Researcher: How does a nanobody grip a helical surface where small nonpolar side chains lie among charged ones? That is the problem posed by this site on 5-carboxymethyl-2-hydroxymuconate isomerase from Pseudomonadaceae.

The target is: MPHIAIDYTANLAGDLQPLGLPRKLHEAALALGVFPLNGLRTFARAIDHYHVGADTCDEAFIQIQVRIAPGRPEELRQRIVDTLFATAEQALATLIDKRPVGLQLEITEFDRRLTRMAGSLPTA

The starting nanobody is: QVQLQESGGGLVQPGGSLRLSCAASGRIFSIIFGSWFRQAPGKEREFVAVAIWSVNLTFYADSVQGRFTVSRDDAKNTVYLQMNSLKPEDTAVYYCAILVELEDGSRKDYWGQGTQVTVSS

Predicted complex (target, then binder):
């Protein structure tokens, strides 16, 4: 069950919300055809206590962590990372041009043996 | 209510071209993205191409970059895969997948049944 978690420094909140990053990443992930529609979760969290770089010009950071089930081949994992990062870059282009912002995206795998799921979300 | 019709496959010589179509019928408001995948005999399904119109991005597998193009015709609710300079290794069953927004605002994905493309001399 894949998760896309977006952590951003709170000094971006007003500028980031209109860019629709969670929806755009959600759609890009679905477009890859390797995640079920009802199994994908995408969410964002503002980080109130942070330091970025030298702290001299209101520096900001956006970190995106994509967690997926294990077992996918390396070529597919690279495609996931490349597609989602390009989507984030495109969605954030005007923000990155206007102010000092870092962007990082990484992909990690769940431990299937240490993961449990329940609930009433549709499964098919 | 929504149905996908895939078409455009067939037998072609190396270096030739084909255009695959994936037409959505039914009551849809828009197509959000269109993707193409392929599966050769004895192999796993692999990604070919995707267009994500909400962000105006298109991605291609390295093996098809520069030869294949994804496009759409909104009036016909159709996604296309233009395949040029075809090679024998492009031989596979091709599948389209789309995400649509329905007229009631809900979103649902649909997969085509597959279209055979055979490239041989």
């Amino acid at each position: 069950m894949p998760h896309i978690a977006i952590d951003y420094t709170a000094n971006l909140a007003g500028d980031l919300q209109p860019l629709g990053l969670p929806r755009k990443l959600h759609e890009a992930a679905l477009a890859l055809g390797v995640f079920p529609l009802n199994g994908l979760r995408t969410f964002a969290r503002a980080i109130d206590h942070y330091h970025v770089g030298a702290d001299t010009c209101d520096e900001a950071f956006i970190q995106i962590q994509v967690r997926i089930a294990p077992g996918r081949p390396e070529e597919l994992r690279q495609r996931i990372v490349d597609t989602l990062f390009a989507t984030a870059e495109q969605a954030l282009a005007t923000l990155i041009d206007k102010r000092p912002v870092g962007l990082q995206l990484e992909i990690t795998e769940f431990d299937r043996r240490l993961t449990r799921m329940a609930g009433s979300l549709p499964t098919a | 209510q929504v149905q996908l019709q895939e078409s455009g496959g067939g037998l072609v010589q190396p270096g030739g071209s084909l255009r695959l179509s994936c037409a959505a019928s039914g009551r849809i408001f828009s197509i959000i993205f269109g993707s193409w995948f392929r599966q050769a005999p004895g192999k796993e399904r692999e990604f070919v191409a995707v267009a994500i119109w909400s962000v105006n991005l298109t991605f291609y597998a390295d093996s098809v970059q520069g030869r294949f193009t994804v496009s759409r015709d909104d009036a016909k609710n159709t996604v296309y895969l233009q395949m040029n300079s075809l090679k024998p290794e492009d031989t596979a069953v091709y599948y389209c997948a789309i995400l649509v927004e329905l007229e009631d605002g809900s979103r649902k994905d649909y997969w085509g049944q597959g279209t055979q493309v055979t490239v041989s001399s």

Modeller: Every structure and outcome here is computed, not measured. Numbering runs sequentially along each chain, without an antibody scheme. Each trial mutates the reference, meaning the best design so far.

Researcher: Compared with the reference, does Ser35→Asp improve binding?

Modeller: No, predicted binding declines. Ser35, in the binder's CDR1, hydrogen-bonds to the backbone of target Ala31, whereas the variant cannot be placed reliably. Aspartate probably brings a poorly compensated charge where a small neutral hydroxyl fits.

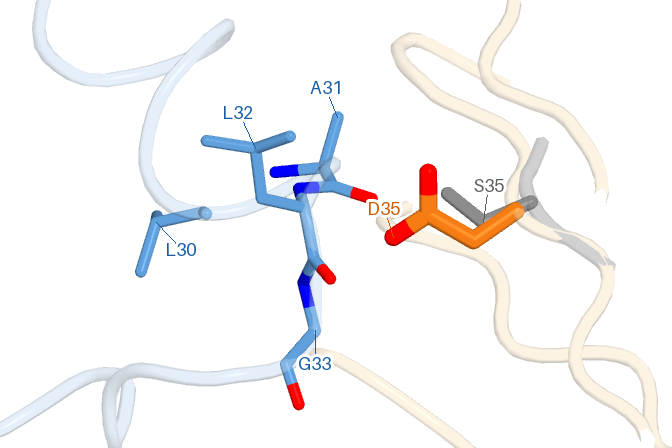
Ser35→Asp overlaid on the reference pose near target Ala31 and Leu32, with the old side chain gray, the new one orange and target residues blue. The close-ups each come from a single predicted structure, whose polar contacts are dashed; the discussion ignores those that don't recur across predictions.

Researcher: Does Ser54→Gly/Phe59→Ser leave binding better or worse?

Modeller: Worse, in the prediction. In CDR2, Ser54 hydrogen-bonds to target Glu27, and Phe59 rests against target Thr83 and Ala86. The variant lacks both that hydroxyl and that ring, and its pose is uncertain. Either loss could be responsible.

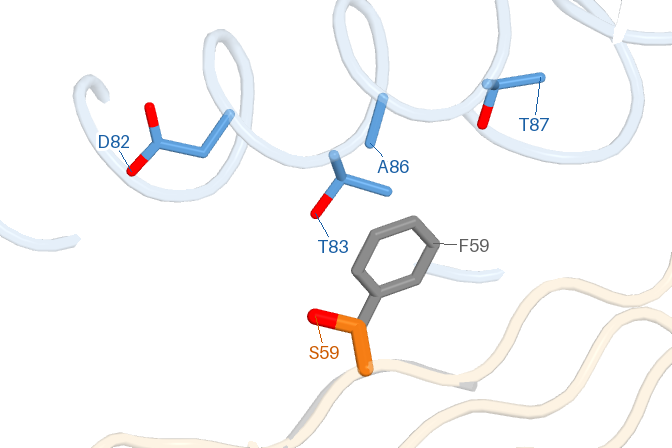
Phe59→Ser overlaid on the reference pose near target Thr83 and Ala86.

Researcher: Is the binder improved by Ile32→Asn/Phe59→Asn?

Modeller: It appears not; modelled binding worsens. Ile32 in CDR1 lies against target Glu27, while Phe59 covers Thr83 and Ala86. No dependable pose emerges with the asparagines. Polar amides plausibly replace nonpolar packing poorly, though their separate effects are unknown.

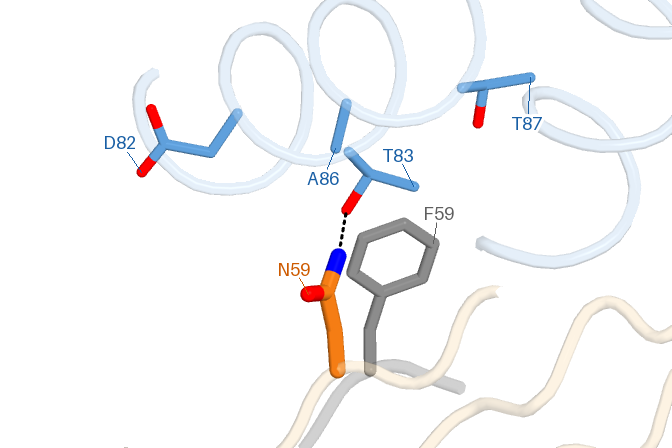
Phe59→Asn near target Thr83 and Ala86.

Researcher: Weaker or stronger with Leu57→Tyr/Phe59→Gly?

Modeller: Weaker, as computed, with no trustworthy pose. Leu57 in CDR2 sits against target Ala86, Thr87 and Gln90. Tyrosine may crowd that helix, while glycine gives up the neighbouring ring's packing.

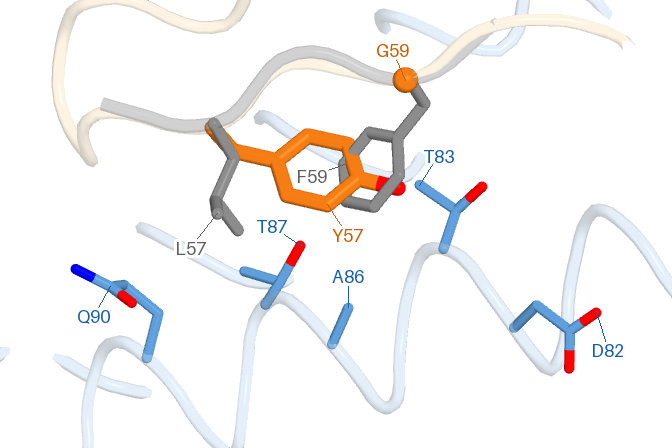
Leu57→Tyr/Phe59→Gly overlaid on the reference pose near target Thr83, Ala86, Thr87 and Gln90.

Researcher: With Leu57→Phe alone, would binding suffer?

Modeller: Yes, it is predicted to suffer. Leucine's contacts along that helix give way to an unresolved pose, even with Phe59 intact. Phenylalanine is also nonpolar, so I infer that size or shape matters here.

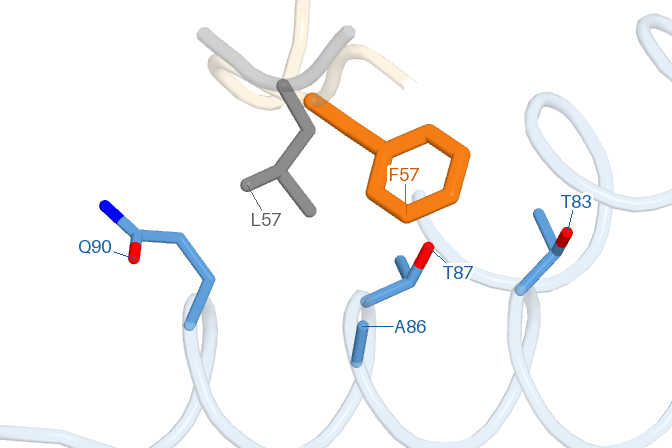
Leu57→Phe overlaid on the reference pose near target Ala86, Thr87 and Gln90.

Researcher: Is complex formation favoured or disfavoured by Trp53→Lys?

Modeller: Favoured in the model, so this becomes the reference. Neither residue at this CDR2 position keeps a consistent hold on the target. Elsewhere, binder Phe47 gains contact with target Leu32, binder Ser54 meets target Lys24, and binder Asp62 approaches the like-charged target Glu75. The benefit may be indirect, through how the loop sits.

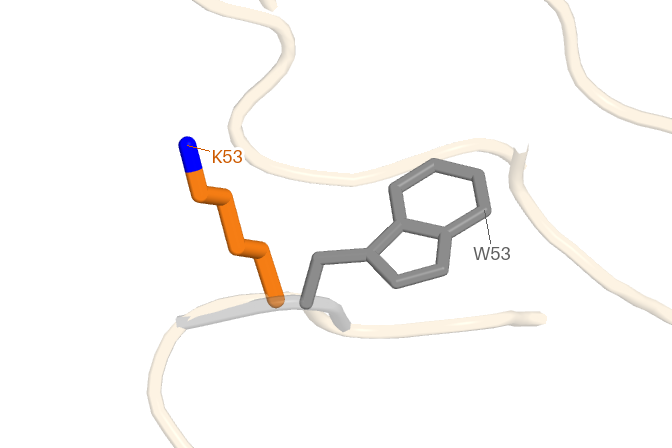
Trp53→Lys, with no target residue close enough to draw.

Researcher: Against this reference, does Phe33→Tyr/Val50→Trp improve binding?

Modeller: No, predicted binding falls sharply. Phe33 in CDR1 contacts target Glu27, Leu30 and Ala31, and Val50 in CDR2 also meets Ala31. The variant finds no convincing placement. An added hydroxyl, a bulky indole or both may overfill the space around that alanine.

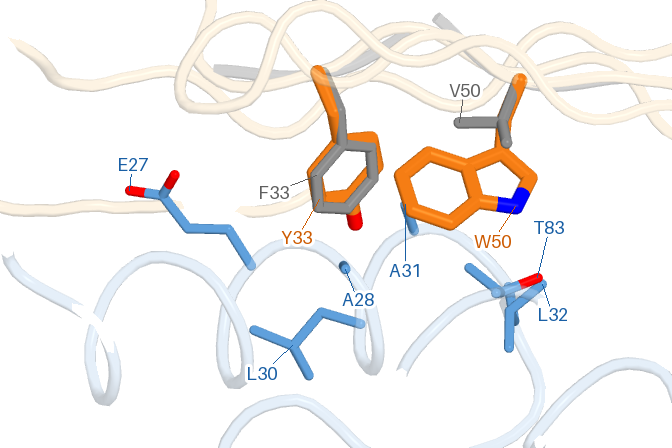
Phe33→Tyr/Val50→Trp overlaid on the reference pose near target Glu27, Leu30 and Ala31.

Researcher: Does Ile52→Leu leave binding better or worse?

Modeller: Better by prediction, and it is carried forward. In CDR2, isoleucine touches target Ala28 and Ala31, while leucine keeps only Ala28. The contacts don't explain the gain, though moving the branch away from the backbone may ease the fit.

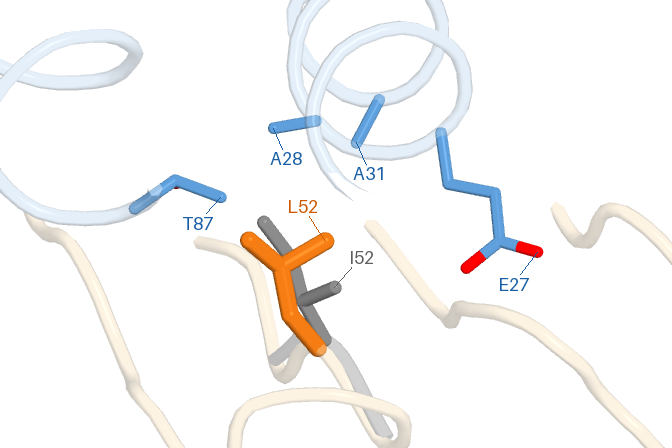
Ile52→Leu near target Ala28 and Ala31.

Researcher: Is the binder improved by Ser35→Leu/Leu52→Tyr?

Modeller: It appears not; modelled binding is far worse and the pose is in doubt. Leucine cannot make serine's side-chain hydrogen bond to target Ala31, and tyrosine may be too large beside target Ala28. Both replacements of Ser35 remove its hydroxyl, but here the blame cannot be divided.

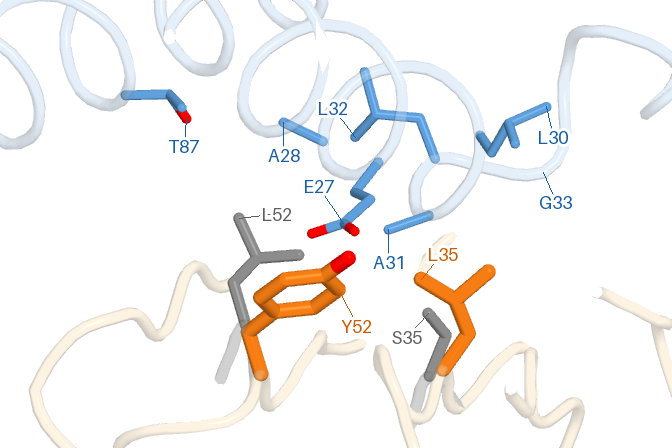
Ser35→Leu/Leu52→Tyr overlaid on the reference pose near target Ala28 and Ala31.

Researcher: Weaker or stronger with Ile32→Leu/Asp109→Glu?

Modeller: Stronger, as computed, and both mutations join the reference. Binder Leu32 lies against target Glu27 just as isoleucine does. In CDR3, Asp109 grazes target Leu37, whereas Glu109 grazes target Leu30. These small differences neither explain the gain nor show which mutation supplies it.

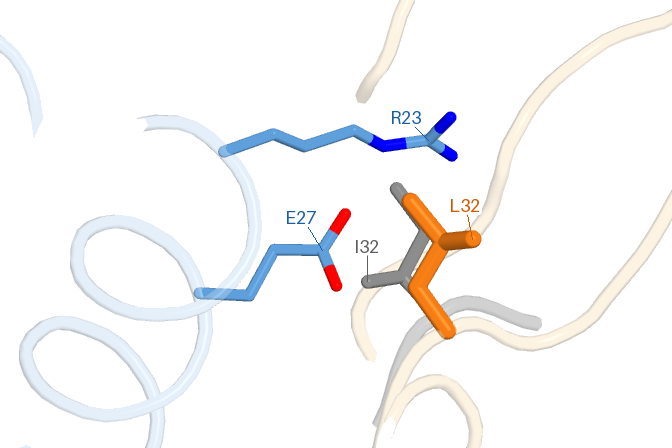
Ile32→Leu near target Arg23 and Glu27.

Researcher: With Leu102→Tyr, would binding suffer?

Modeller: No, it is expected to hold about steady, and the reference stays. Neither side chain at this CDR3 position makes lasting contact with the target, which probably explains the tolerance.

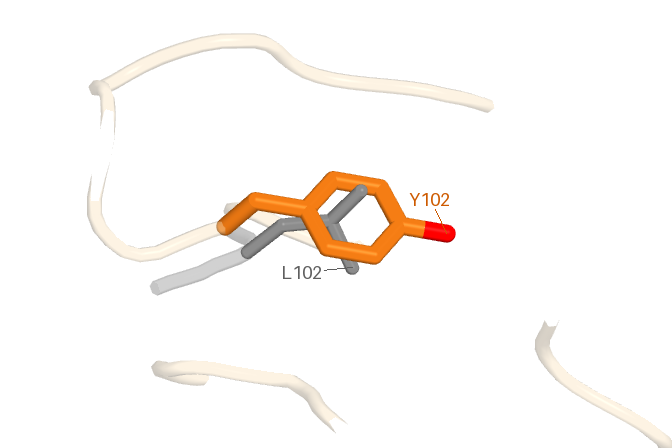
Leu102→Tyr, with no target residue close enough to draw.

Researcher: Is complex formation favoured or disfavoured by Lys108→Gly?

Modeller: Neither; the prediction is about level, so the reference is unchanged. Lys108 in CDR3 has no persistent target partner, nor does glycine. Its charge seems to contribute little.

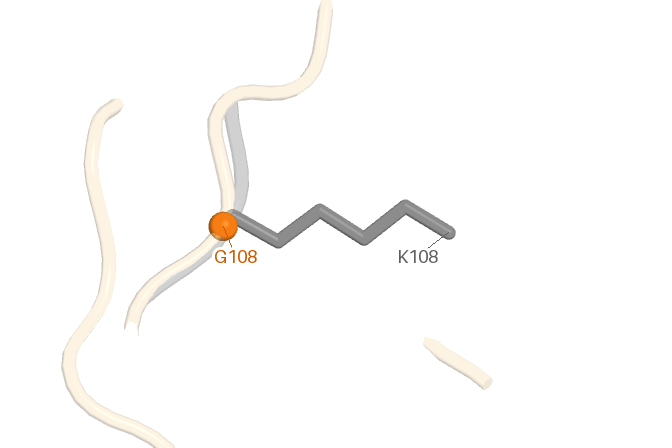
Lys108→Gly, with no target residue close enough to draw.

Researcher: Compared with the reference, does Arg107→Glu improve binding?

Modeller: No, predicted binding declines steeply. Arg107 in CDR3 forms a salt bridge with target Glu27 and leans against target Arg23 despite their like charges. The variant adopts a different pose, where Glu107 touches target Pro36, pairs with Arg72 and makes a backbone hydrogen bond to Arg112. Reversing the charge probably turns attraction to Glu27 into repulsion, and the new contacts do not compensate.

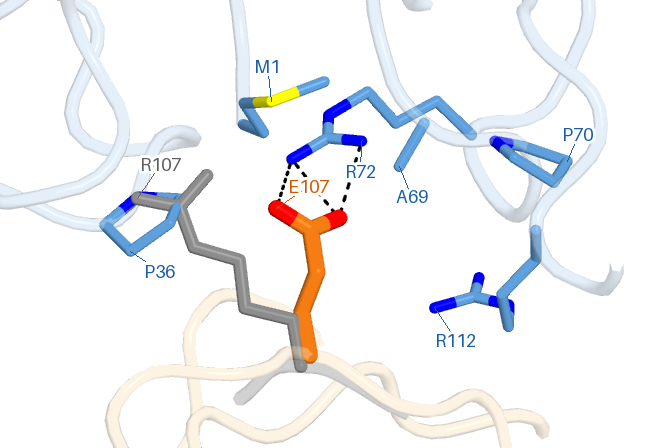
Arg107→Glu near target Pro36, Arg72 and Arg112, with the old binder overlaid on the new pose.

Researcher: Does Lys108→Gly/Glu109→Leu leave binding better or worse?

Modeller: Better in the model, making this the new reference. Position 108 still has no regular target contact, and position 109 loses its faint touch on target Leu30. Since Lys108→Gly alone is about neutral, the gain points to Leu109 or to the combination. Removing a charge may help CDR3 settle, but no new contact accounts for it.

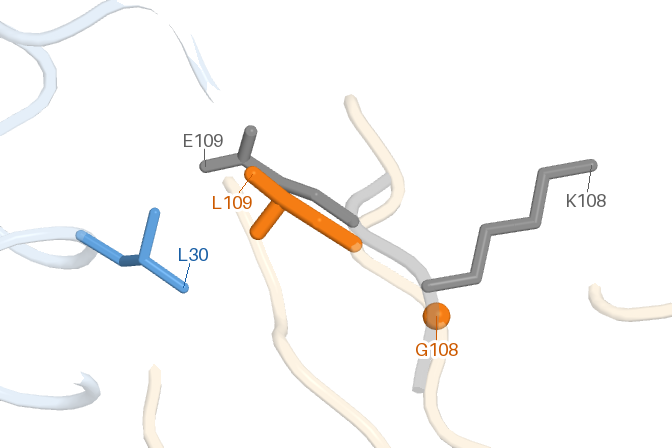
Lys108→Gly/Glu109→Leu near target Leu30.

Researcher: Is the binder improved by Leu99→Ile/Arg107→Leu?

Modeller: It appears not; computed binding worsens greatly. In CDR3, Leu99 only skims target Glu27, while Ile99 rests on target Leu30. Leu107 loses the salt bridge and merely brushes target Arg23, His26, Leu30 and Leu37. Binder Phe47 also lets go of target Leu32, and binder Leu57 of target Gln90. Losing the salt bridge is a likely cause, consistent with Arg107→Glu, though Ile99 may contribute.

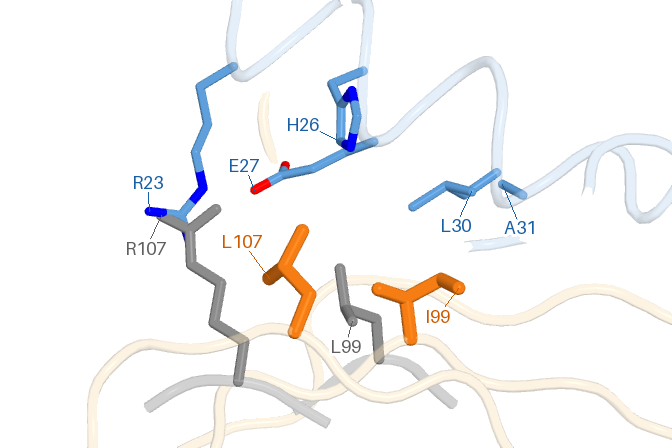
Leu99→Ile/Arg107→Leu near target Arg23, His26, Glu27 and Leu30.

Researcher: Which design is best overall?

Modeller: The one carrying Ile32→Leu/Ile52→Leu/Trp53→Lys/Lys108→Gly/Asp109→Leu relative to the start. Its predicted binding is far better than the starting design's, and its interface is modelled with confidence.

Its sequence is: QVQLQESGGGLVQPGGSLRLSCAASGRIFSILFGSWFRQAPGKEREFVAVALKSVNLTFYADSVQGRFTVSRDDAKNTVYLQMNSLKPEDTAVYYCAILVELEDGSRGLYWGQGTQVTVSS

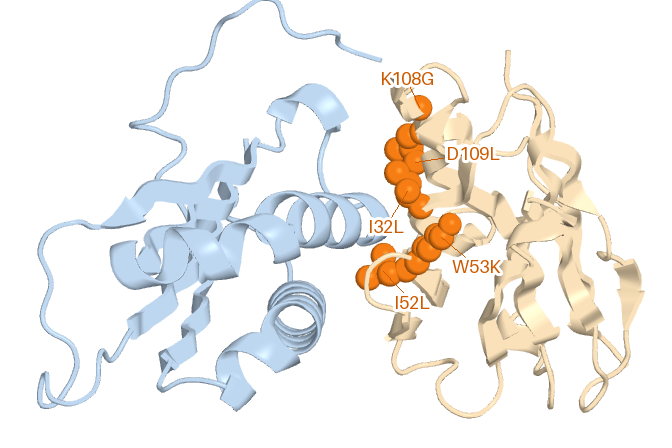
The whole final complex, with the target pale blue, the binder pale orange and side chains that differ from the start as orange spheres.

Researcher: What does this target want from a binder?

Modeller: The predictions favour close nonpolar packing with a few well-placed polar groups. On one target helix, Ala31 is met by binder Phe33 and Val50, with a small hydroxyl at position 35 bonding to its backbone. Target Glu27 takes a positive partner, binder Arg107. Leucine suits binder position 52 beside target Ala28, and is accommodated at position 32 beside Glu27.

On the other helix, the favoured design sets an aromatic ring at binder position 59 against target Thr83 and Ala86, with aliphatic Val55 and Leu57 further along. Framework Phe37 and Phe47 meet target Leu32, although they and Val55 are not varied here.

The predictions argue against aspartate at binder position 35, a ring at 57 and loss of the positive charge at 107. Extra bulk around target Ala28 and Ala31 and small or polar replacements for binder Phe59 also fare poorly, though only in paired mutations. Binder positions with little direct contact, such as 53 and 109, are worth varying while the central contacts stay in place.